The target is TusB, a subunit of a sulfurtransferase complex from Nitrincola, and the binder is a nanobody of 113 residues.

Target sequence, possibly one domain of the protein: MTTLHTLNQAPSNVNLMQSCVGSLQPDDTLLLIEDGVYWLLNTHRAKLPAALKIKALRLDAQARGLTPLVSEVDLIEMDEFINLSVLHNKIVSWF

Starting nanobody: DVQLVESGGGLVQPGGSLRLSCAASESILGGEIMAWYRQGPGEQRELVAVITTPRTIWYADSVKGRFTISRDNAKNMVYLLMSNLRPEDTAVYYCNRLNGGPWGQGTQVTVSS

Predicted complex (target, then binder):
């Protein structure tokens, strides 16, 4: 059983991310949405496990001016989000 | 367990409009990813629209430009405004969390001349 985790809060809520990371299983995916996309900035990303499979919505990163500051391979479109939701057994929203 | 109750379906002529409502039994909509699905006669249930925030929305190609999903977290409501309805939109419409369950009874939409 695999879980797609979504997280929507900025790094100011460290406890939410710590709880999320603590619950991840192998083959789970973390998708950052809304203000959660700020976690991809280098200073914040460095606080997370290096091997973590992490993605973010491009629309949310664009809306916050982050696109030039984060890795392109980590950004996905809404269509890919929907595809991930089908590929995982369940979704857990962290907010 | 949260219960979701769909309403607002009915019989409408092609080109018509309907607004579907989804009422949640408790305040779960603040951070949940909500969706509308539909199931036509003899068909599998298919995803129609997804909303995370008012600015972050997905639509299936078959309804893009005609349907609008929205949410009102203060009222624990999700809506689907359907415009320019076609006979192929005939289905039972369900709301749920994306990849969630269990399912409500749905609301029937019938588009017929």
């Amino acid at each position: 059983m695999t879980t797609l985790h979504t997280l929507n809060q900025a790094p100011s809520n460290v406890n939410l991310m710590q709880s999320c990371v603590g619950s991840l299983q192998p083959d789970d995916t973390l998708l950052l949405i809304e203000d959660g996309v700020y976690w991809l900035l280098n200073t914040h990303r460095a606080k997370l496990p290096a091997a973590l499979k992490i993605k973010a919505l491009r629309l949310d990163a664009q809306a916050r001016g982050l696109t030039p500051l984060v890795s392109e391979v980590d950004l996905i479109e809404m269509d890919e989000f929907i595809n991930l939701s089908v590929l995982h057994n369940k979704i857990v929203s962290w907010f | 367990d949260v219960q979701l109750v769909e309403s607002g379906g009915g019989l409408v002529q092609p080109g018509g409009s309907l607004r579907l409502s989804c009422a949640a039994s408790e305040s779960i909509l603040g951070g949940e990813i909500m969706a509308w699905y539909r199931q036509g006669p003899g068909e599998q249930r298919e995803l129609v629209a997804v909303i995370t925030t008012p600015r972050t929305i997905w639509y299936a190609d078959s309804v893009k430009g005609r349907f609008t999903i929205s949410r009102d977290n203060a009222k624990n409501m999700v809506y689907l405004l359907m415009s320019n309805l076609r006979p192929e939109d005939t289905a039972v419409y369900y709301c749920n969390r994306l990849n969630g369950g269990p399912w409500g009874q749905g609301t029937q939409v019938t588009v017929s001349s």

The site combines helical residues, including M78, D79, F81, I82 and S85, with strand residues such as T6, I91 and S93 and the loop residues E34, H88 and F95. Numbering runs sequentially along each chain and follows no antibody scheme. All structures and changes in binding here are computed, not measured. Mutations are always in the binder.

## Variant 1: G31V/L98Y

Does G31V/L98Y improve on the starting nanobody?

Prediction: No, it binds far worse. Binder G31, in CDR1, only grazes target S93 and F95, while L98, in CDR3, sits against target F81, S85 and I91. The variant has no reliable pose. Tyrosine may be too bulky for leucine's place, or valine may restrict a loop that needs glycine's flexibility. The starting design stays.

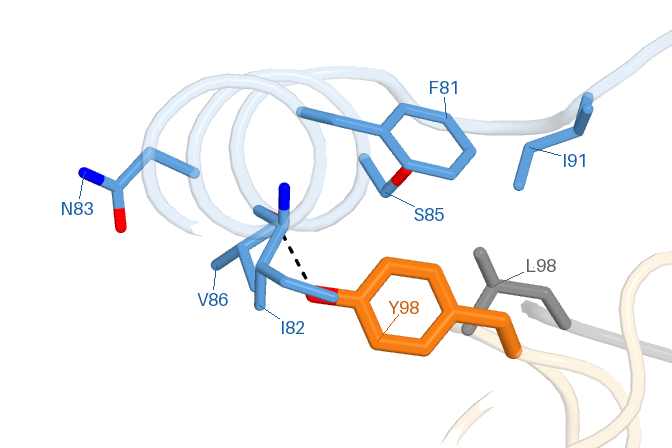
L98Y near target F81, I82, S85 and I91, with the old side chain gray, the new one orange and target residues blue. Each close-up shows one of several predicted models, with close polar atoms joined by dashes; the text counts only contacts that most of the models share.

## Variant 2: V50G/I57P

What does V50G/I57P do to binding?

Prediction: It greatly reduces binding. In CDR2, binder V50 rests on target I82, and I57 brushes target M78. The variant cannot be placed with confidence. Glycine removes a hydrophobic side chain, and proline constrains the backbone and removes its amide hydrogen, so either could unsettle this region. Neither is kept.

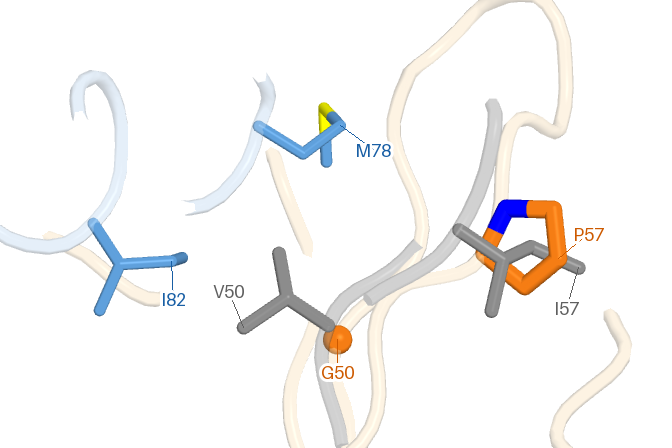
V50G/I57P beside target M78 and I82, with the variant laid onto the earlier design's pose.

## Variant 3: E32Y

After E32Y, how does the binder compare with the best design so far?

Prediction: It binds worse. Binder E32, in CDR1, makes only glancing contact with target S93 and F95. An aromatic ring might seem a natural partner for F95, but no dependable pose emerges. Tyrosine may be awkward to accommodate at this edge of the site, and E32 stays.

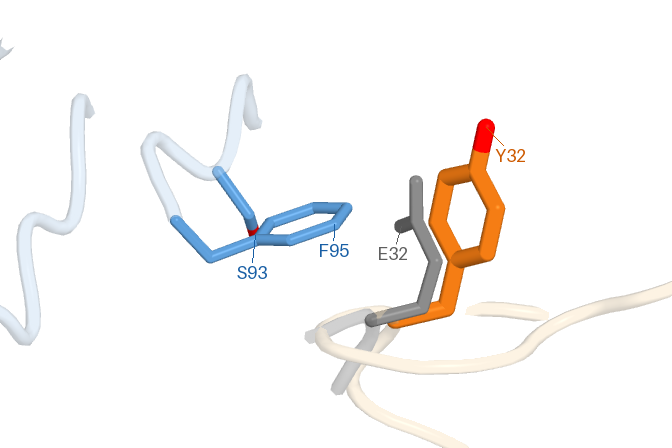
E32Y beside target S93 and F95.

## Variant 4: T56L/L98Y

Would dropping T56L/L98Y from the panel mean missing a better binder?

Prediction: No, binding declines sharply, so it is dropped. Binder T56, in CDR2, hydrogen-bonds to target D60 and lies against M78, and leucine has no hydroxyl to offer that bond. L98Y again enlarges the side chain facing target F81, S85 and I91. The pose is uncertain, and although both L98Y variants fare badly, neither tests it alone.

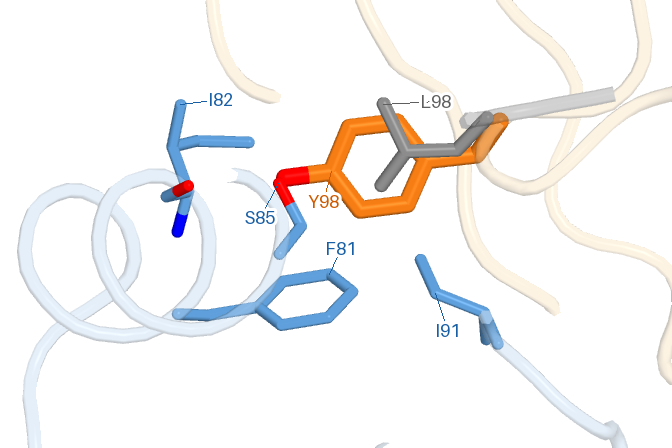
L98Y near target F81, I82, S85 and I91, with the variant laid onto the earlier design's pose.

## Variant 5: E32Q/T52V

Does E32Q/T52V make the nanobody a better binder?

Prediction: Yes, it does. Binder Q32 grazes target S93 and F95 just as glutamate did. In CDR2, binder T52 lightly touches target E34 and F81, whereas V52 lightly touches target I33, M78 and F81.

Valine swaps threonine's hydroxyl for a methyl group, which plausibly suits these nonpolar neighbours, and glutamine removes a negative charge near a site that already carries several. The contacts are faint and the credit cannot be divided. Both mutations enter the best design so far.

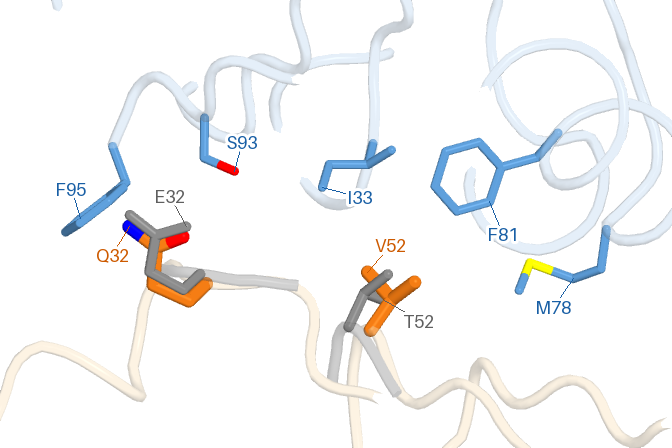
E32Q/T52V with target I33, M78, F81, S93 and F95.

## Variant 6: L98F/N99Y

What is the consequence of L98F/N99Y for binding?

Prediction: Binding is much reduced. Binder L98 nestles against target F81, S85 and I91, while its CDR3 neighbour N99 touches I91 and hydrogen-bonds to the backbone of S85. With both replaced, no trustworthy pose is found. Adjacent rings may crowd this patch, and tyrosine cannot present asparagine's amide. The pair is discarded.

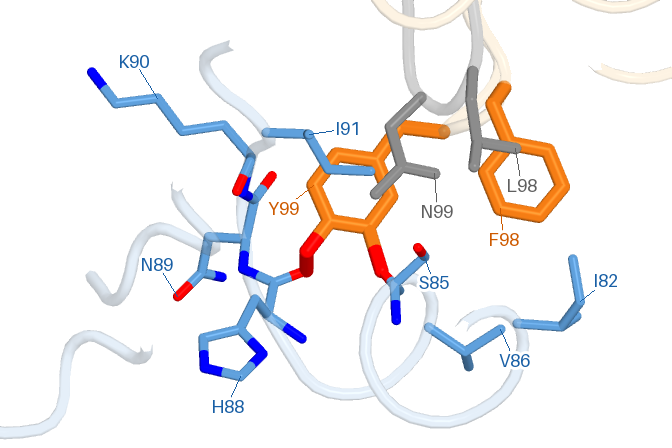
L98F/N99Y near target I82, S85, H88 and I91.

## Variant 7: I33L/V50I

With I33L/V50I, how does the nanobody measure up to the best design so far?

Prediction: It binds far worse. Binder I33, in CDR1, contacts target T6 and F81; leucine keeps F81 but trades T6 for I91. Binder I50 meets target I82, as valine did.

Elsewhere, binder T53 and T56 gain hydrogen bonds to target E34, and N99 gains one to the backbone of target H88. However, T56 loses its packing against target M78, and binder W58 its packing against D79. Even conservative substitutions seem able to shift the fit in ways that extra hydrogen bonds do not repay. Neither is kept.

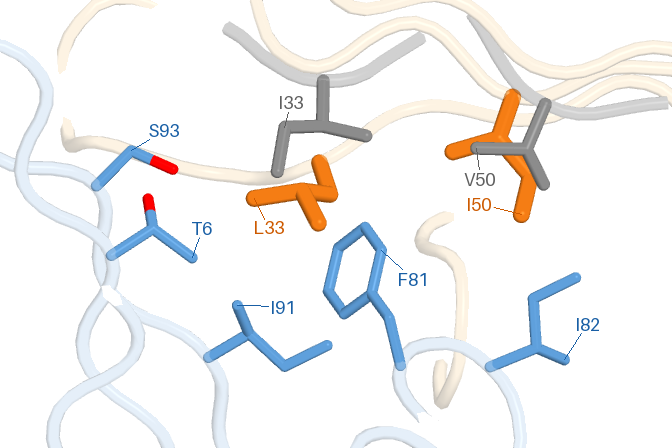
I33L/V50I with target T6, F81, I82, I91 and S93.

## Variant 8: Q32H/W58Y

Would leaving out Q32H/W58Y cost us a better binder?

Prediction: No, binding falls steeply, and it is left out. Binder W58, in CDR2, spans target M78, D79 and I82 and hydrogen-bonds to D79. Tyrosine retains only M78, and binder H32 loses glutamine's faint contacts.

The interface also rearranges. Binder I33 moves from target T6 to I91, V50 loses I82 and T56 loses M78, while binder V52 settles against F81 and T53 bonds to E34. Losing tryptophan's broad ring is a likely cause, though Q32H may contribute.

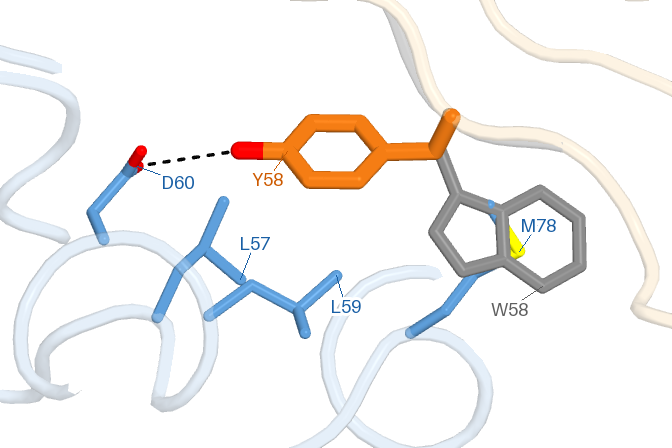
W58Y near target L57, L59, D60 and M78, with the old binder laid onto the new pose.

## Variant 9: T53N

Is the nanobody a better binder with T53N?

Prediction: Yes, it is. Binder T53, in CDR2, simply rests against target E34, whereas N53 forms a hydrogen bond with it. Asparagine's amide reaches farther than threonine's hydroxyl and is a good donor for a carboxylate. As the only mutation, T53N earns the credit, probably through that bond. It joins E32Q/T52V in the best design so far.

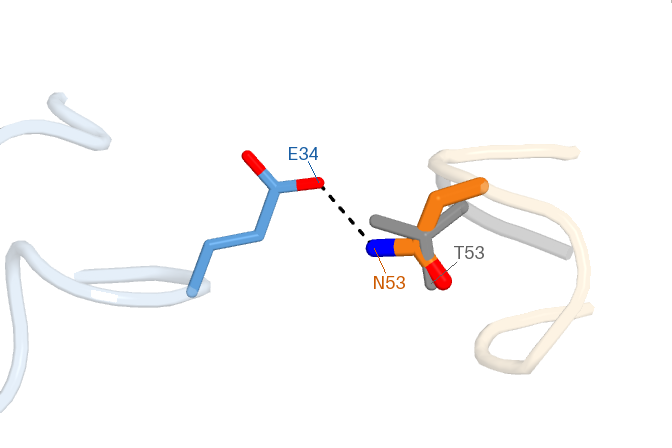
T53N beside target E34.

## Variant 10: I57V/N99Q

How does I57V/N99Q affect binding?

Prediction: It reduces binding. Binder V57 skims target M78, as isoleucine did. N99 at this stage hydrogen-bonds to the backbone of target S85 and H88 and lies against S85 and I91. Glutamine keeps both bonds and I91, but loses the packing on S85.

Meanwhile, binder V52 gains packing against target I33 and M78, and N53 against E34, so the contacts do not clearly explain the decline. The longer amide may fit less neatly, or valine may support CDR2 less well. Neither is adopted.

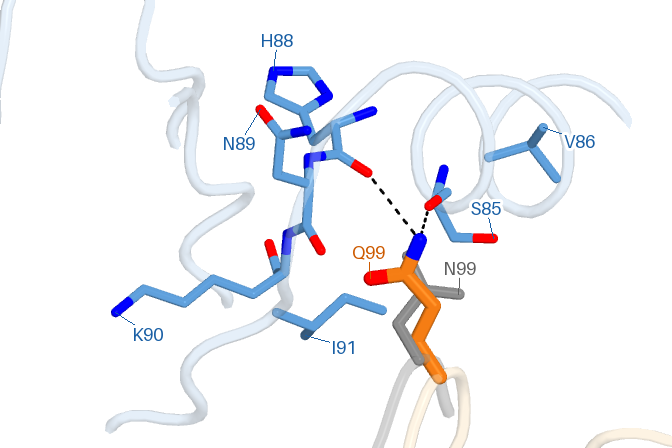
N99Q near target S85, H88, K90 and I91.

## Variant 11: I28F/L98S

Following I28F/L98S, where does the binder stand against the best design so far?

Prediction: It binds far worse. Binder I28, in CDR1, has no persistent target contact, though phenylalanine could alter the loop's shape. Serine at 98 removes most of the nonpolar surface that meets target F81, S85 and I91. No reliable pose results, and the pair is set aside. Both larger and smaller replacements for L98 fare badly, suggesting that leucine's size matters, although each comes with another mutation.

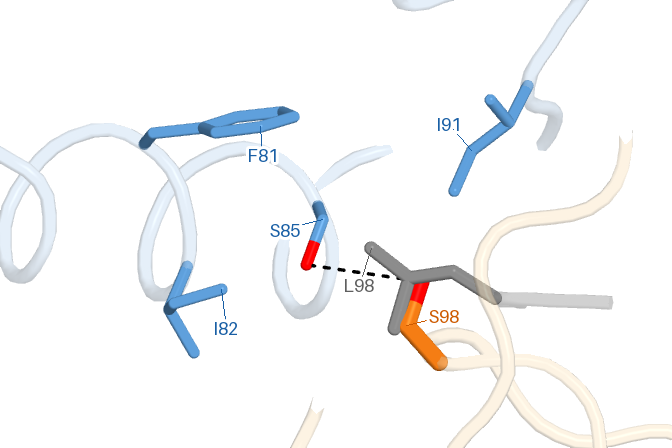
L98S near target F81, I82, S85 and I91.

## Variant 12: V52A/R55L

If V52A/R55L were dropped, would a better binder be missed?

Prediction: No, it can go, as binding declines greatly. Binder V52 lightly touches target I33, E34, M78 and F81, and R55, also in CDR2, just reaches target L59. The variant's placement is uncertain. Such faint contacts explain little, but alanine may leave a gap, and leucine may be poorly suited to an exposed loop position.

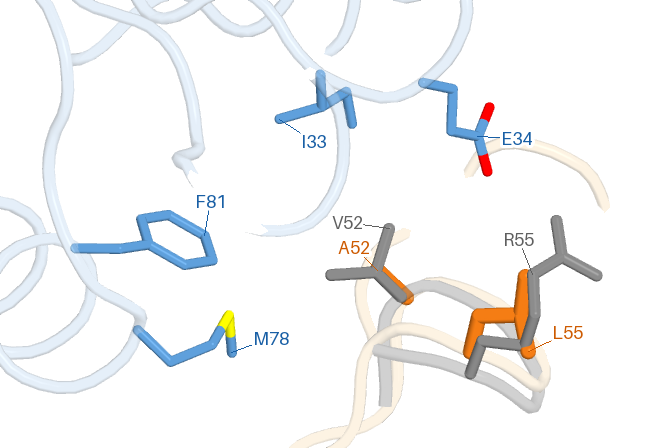
V52A/R55L with target I33, E34, M78 and F81.

## Variant 13: I57Y

Does I57Y yield a better binder?

Prediction: No, a worse one. Binder position 57 only brushes target M78, whether it holds isoleucine or tyrosine, so the contacts do not account for the loss. Since the proline and valine variants also fall short, isoleucine may help shape CDR2 between T56 and W58. It stays.

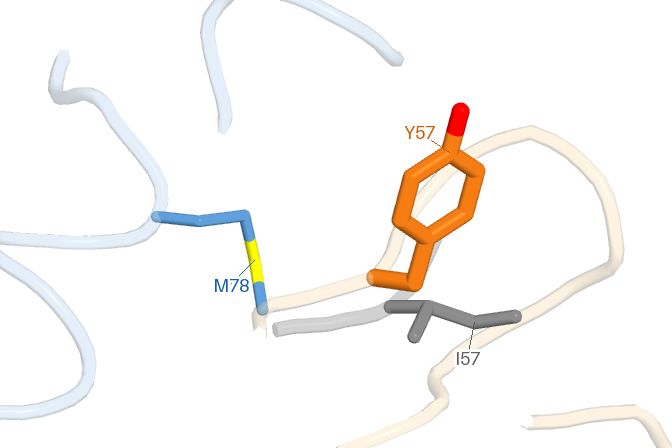
I57Y beside target M78.

## Variant 14: I33M

What effect does I33M have on binding?

Prediction: It greatly reduces binding. Binder M33 lies against target T6 and F81, the same partners as isoleucine, so the contacts alone give no explanation. Isoleucine is branched close to the backbone and is less flexible than methionine or leucine. A need for that compact shape would fit both this result and I33L/V50I. Binder I33 is retained.

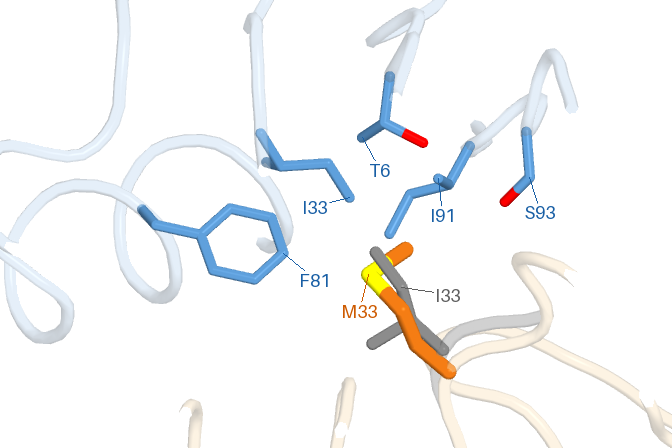
Binder I33M with target T6, I33, F81, I91 and S93.

## Variant 15: Q32E/N53T

After Q32E/N53T, how does the nanobody compare with the best design so far?

Prediction: It binds worse. Both positions revert to their starting residues. Binder E32 now presses against target F95, which glutamine only grazes, while T53 touches target E34 without asparagine's hydrogen bond. Undoing T53N could by itself explain the decline, so the effect of the charge at 32 remains unresolved. Q32 and N53 stay.

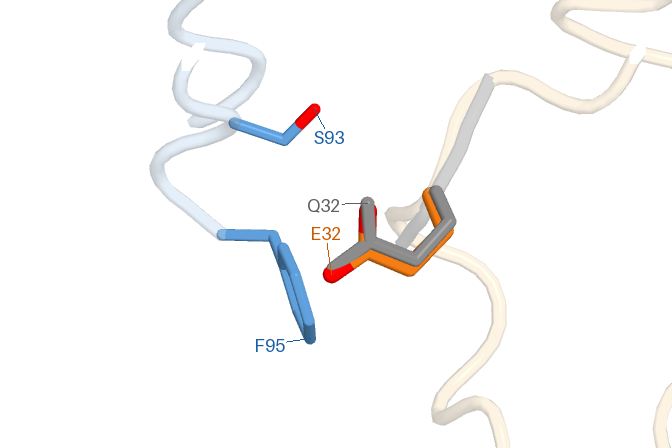
Q32E beside target S93 and F95.

## Variant 16: R55N/W58L

Would omitting R55N/W58L mean passing over a better binder?

Prediction: No, binding drops sharply, so it is omitted. Binder R55 has only a marginal contact with target L59, but W58 covers target M78, D79 and I82 and hydrogen-bonds to D79. Leucine offers less surface and no hydrogen-bond donor in its side chain, and the variant has no convincing pose. As with Q32H/W58Y, the missing tryptophan is the likelier cause, but it is not tested alone.

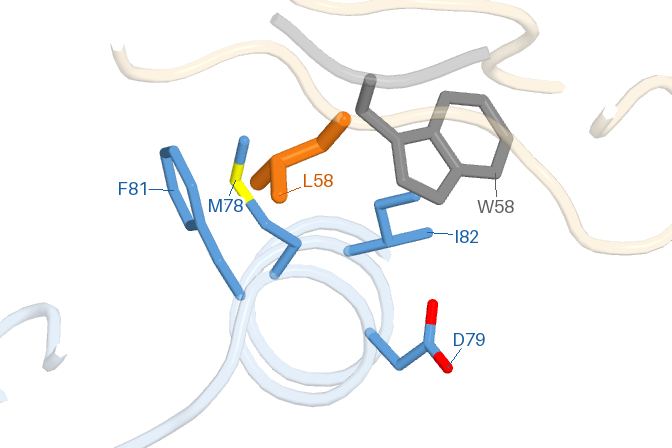
W58L near target M78, D79, F81 and I82.

## What this target wants from a binder

The best design overall carries E32Q/T52V/T53N. It is predicted to bind far better than the starting nanobody, with moderate confidence in its modelled interface.

Final sequence: DVQLVESGGGLVQPGGSLRLSCAASESILGGQIMAWYRQGPGEQRELVAVIVNPRTIWYADSVKGRFTISRDNAKNMVYLLMSNLRPEDTAVYYCNRLNGGPWGQGTQVTVSS

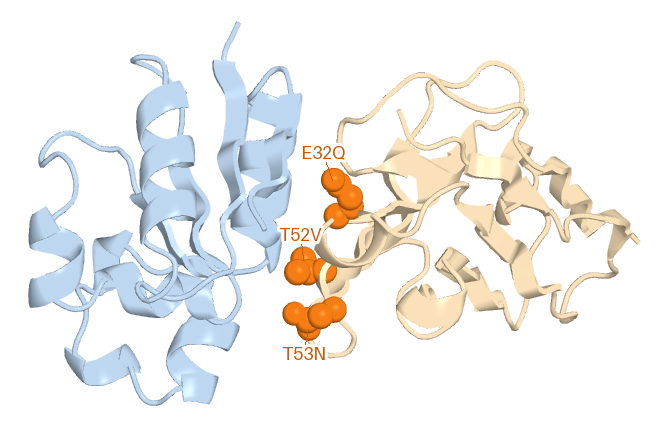
The whole final complex, with the target pale blue, the binder pale orange and side chains that differ from the start as orange spheres.

The predictions favor a closely fitted hydrophobic center. Binder I33 meets target T6 and F81, framework L47 and CDR2 V50 meet target I82, and L98 meets target F81, S85 and I91. These positions appear to suit medium-sized aliphatic side chains, with isoleucine preferred at 33. Binder W58 supplies both a broad ring for target M78 and I82 and a donor for D79, while T56 rests against target L59 and M78.

Around that center, the predictions favor short, neutral amides: binder N53 for target E34, and N99 for the backbone of target S85 and H88. Glutamine at 32 and valine at 52 are favored as a pair.

The predictions argue against methionine at 33 and tyrosine at 32 or 57, each tested alone. With less certainty, because the mutations come in pairs, they also disfavor rings or serine at 98, larger residues at 99, and smaller ones at 50, 52 or 58.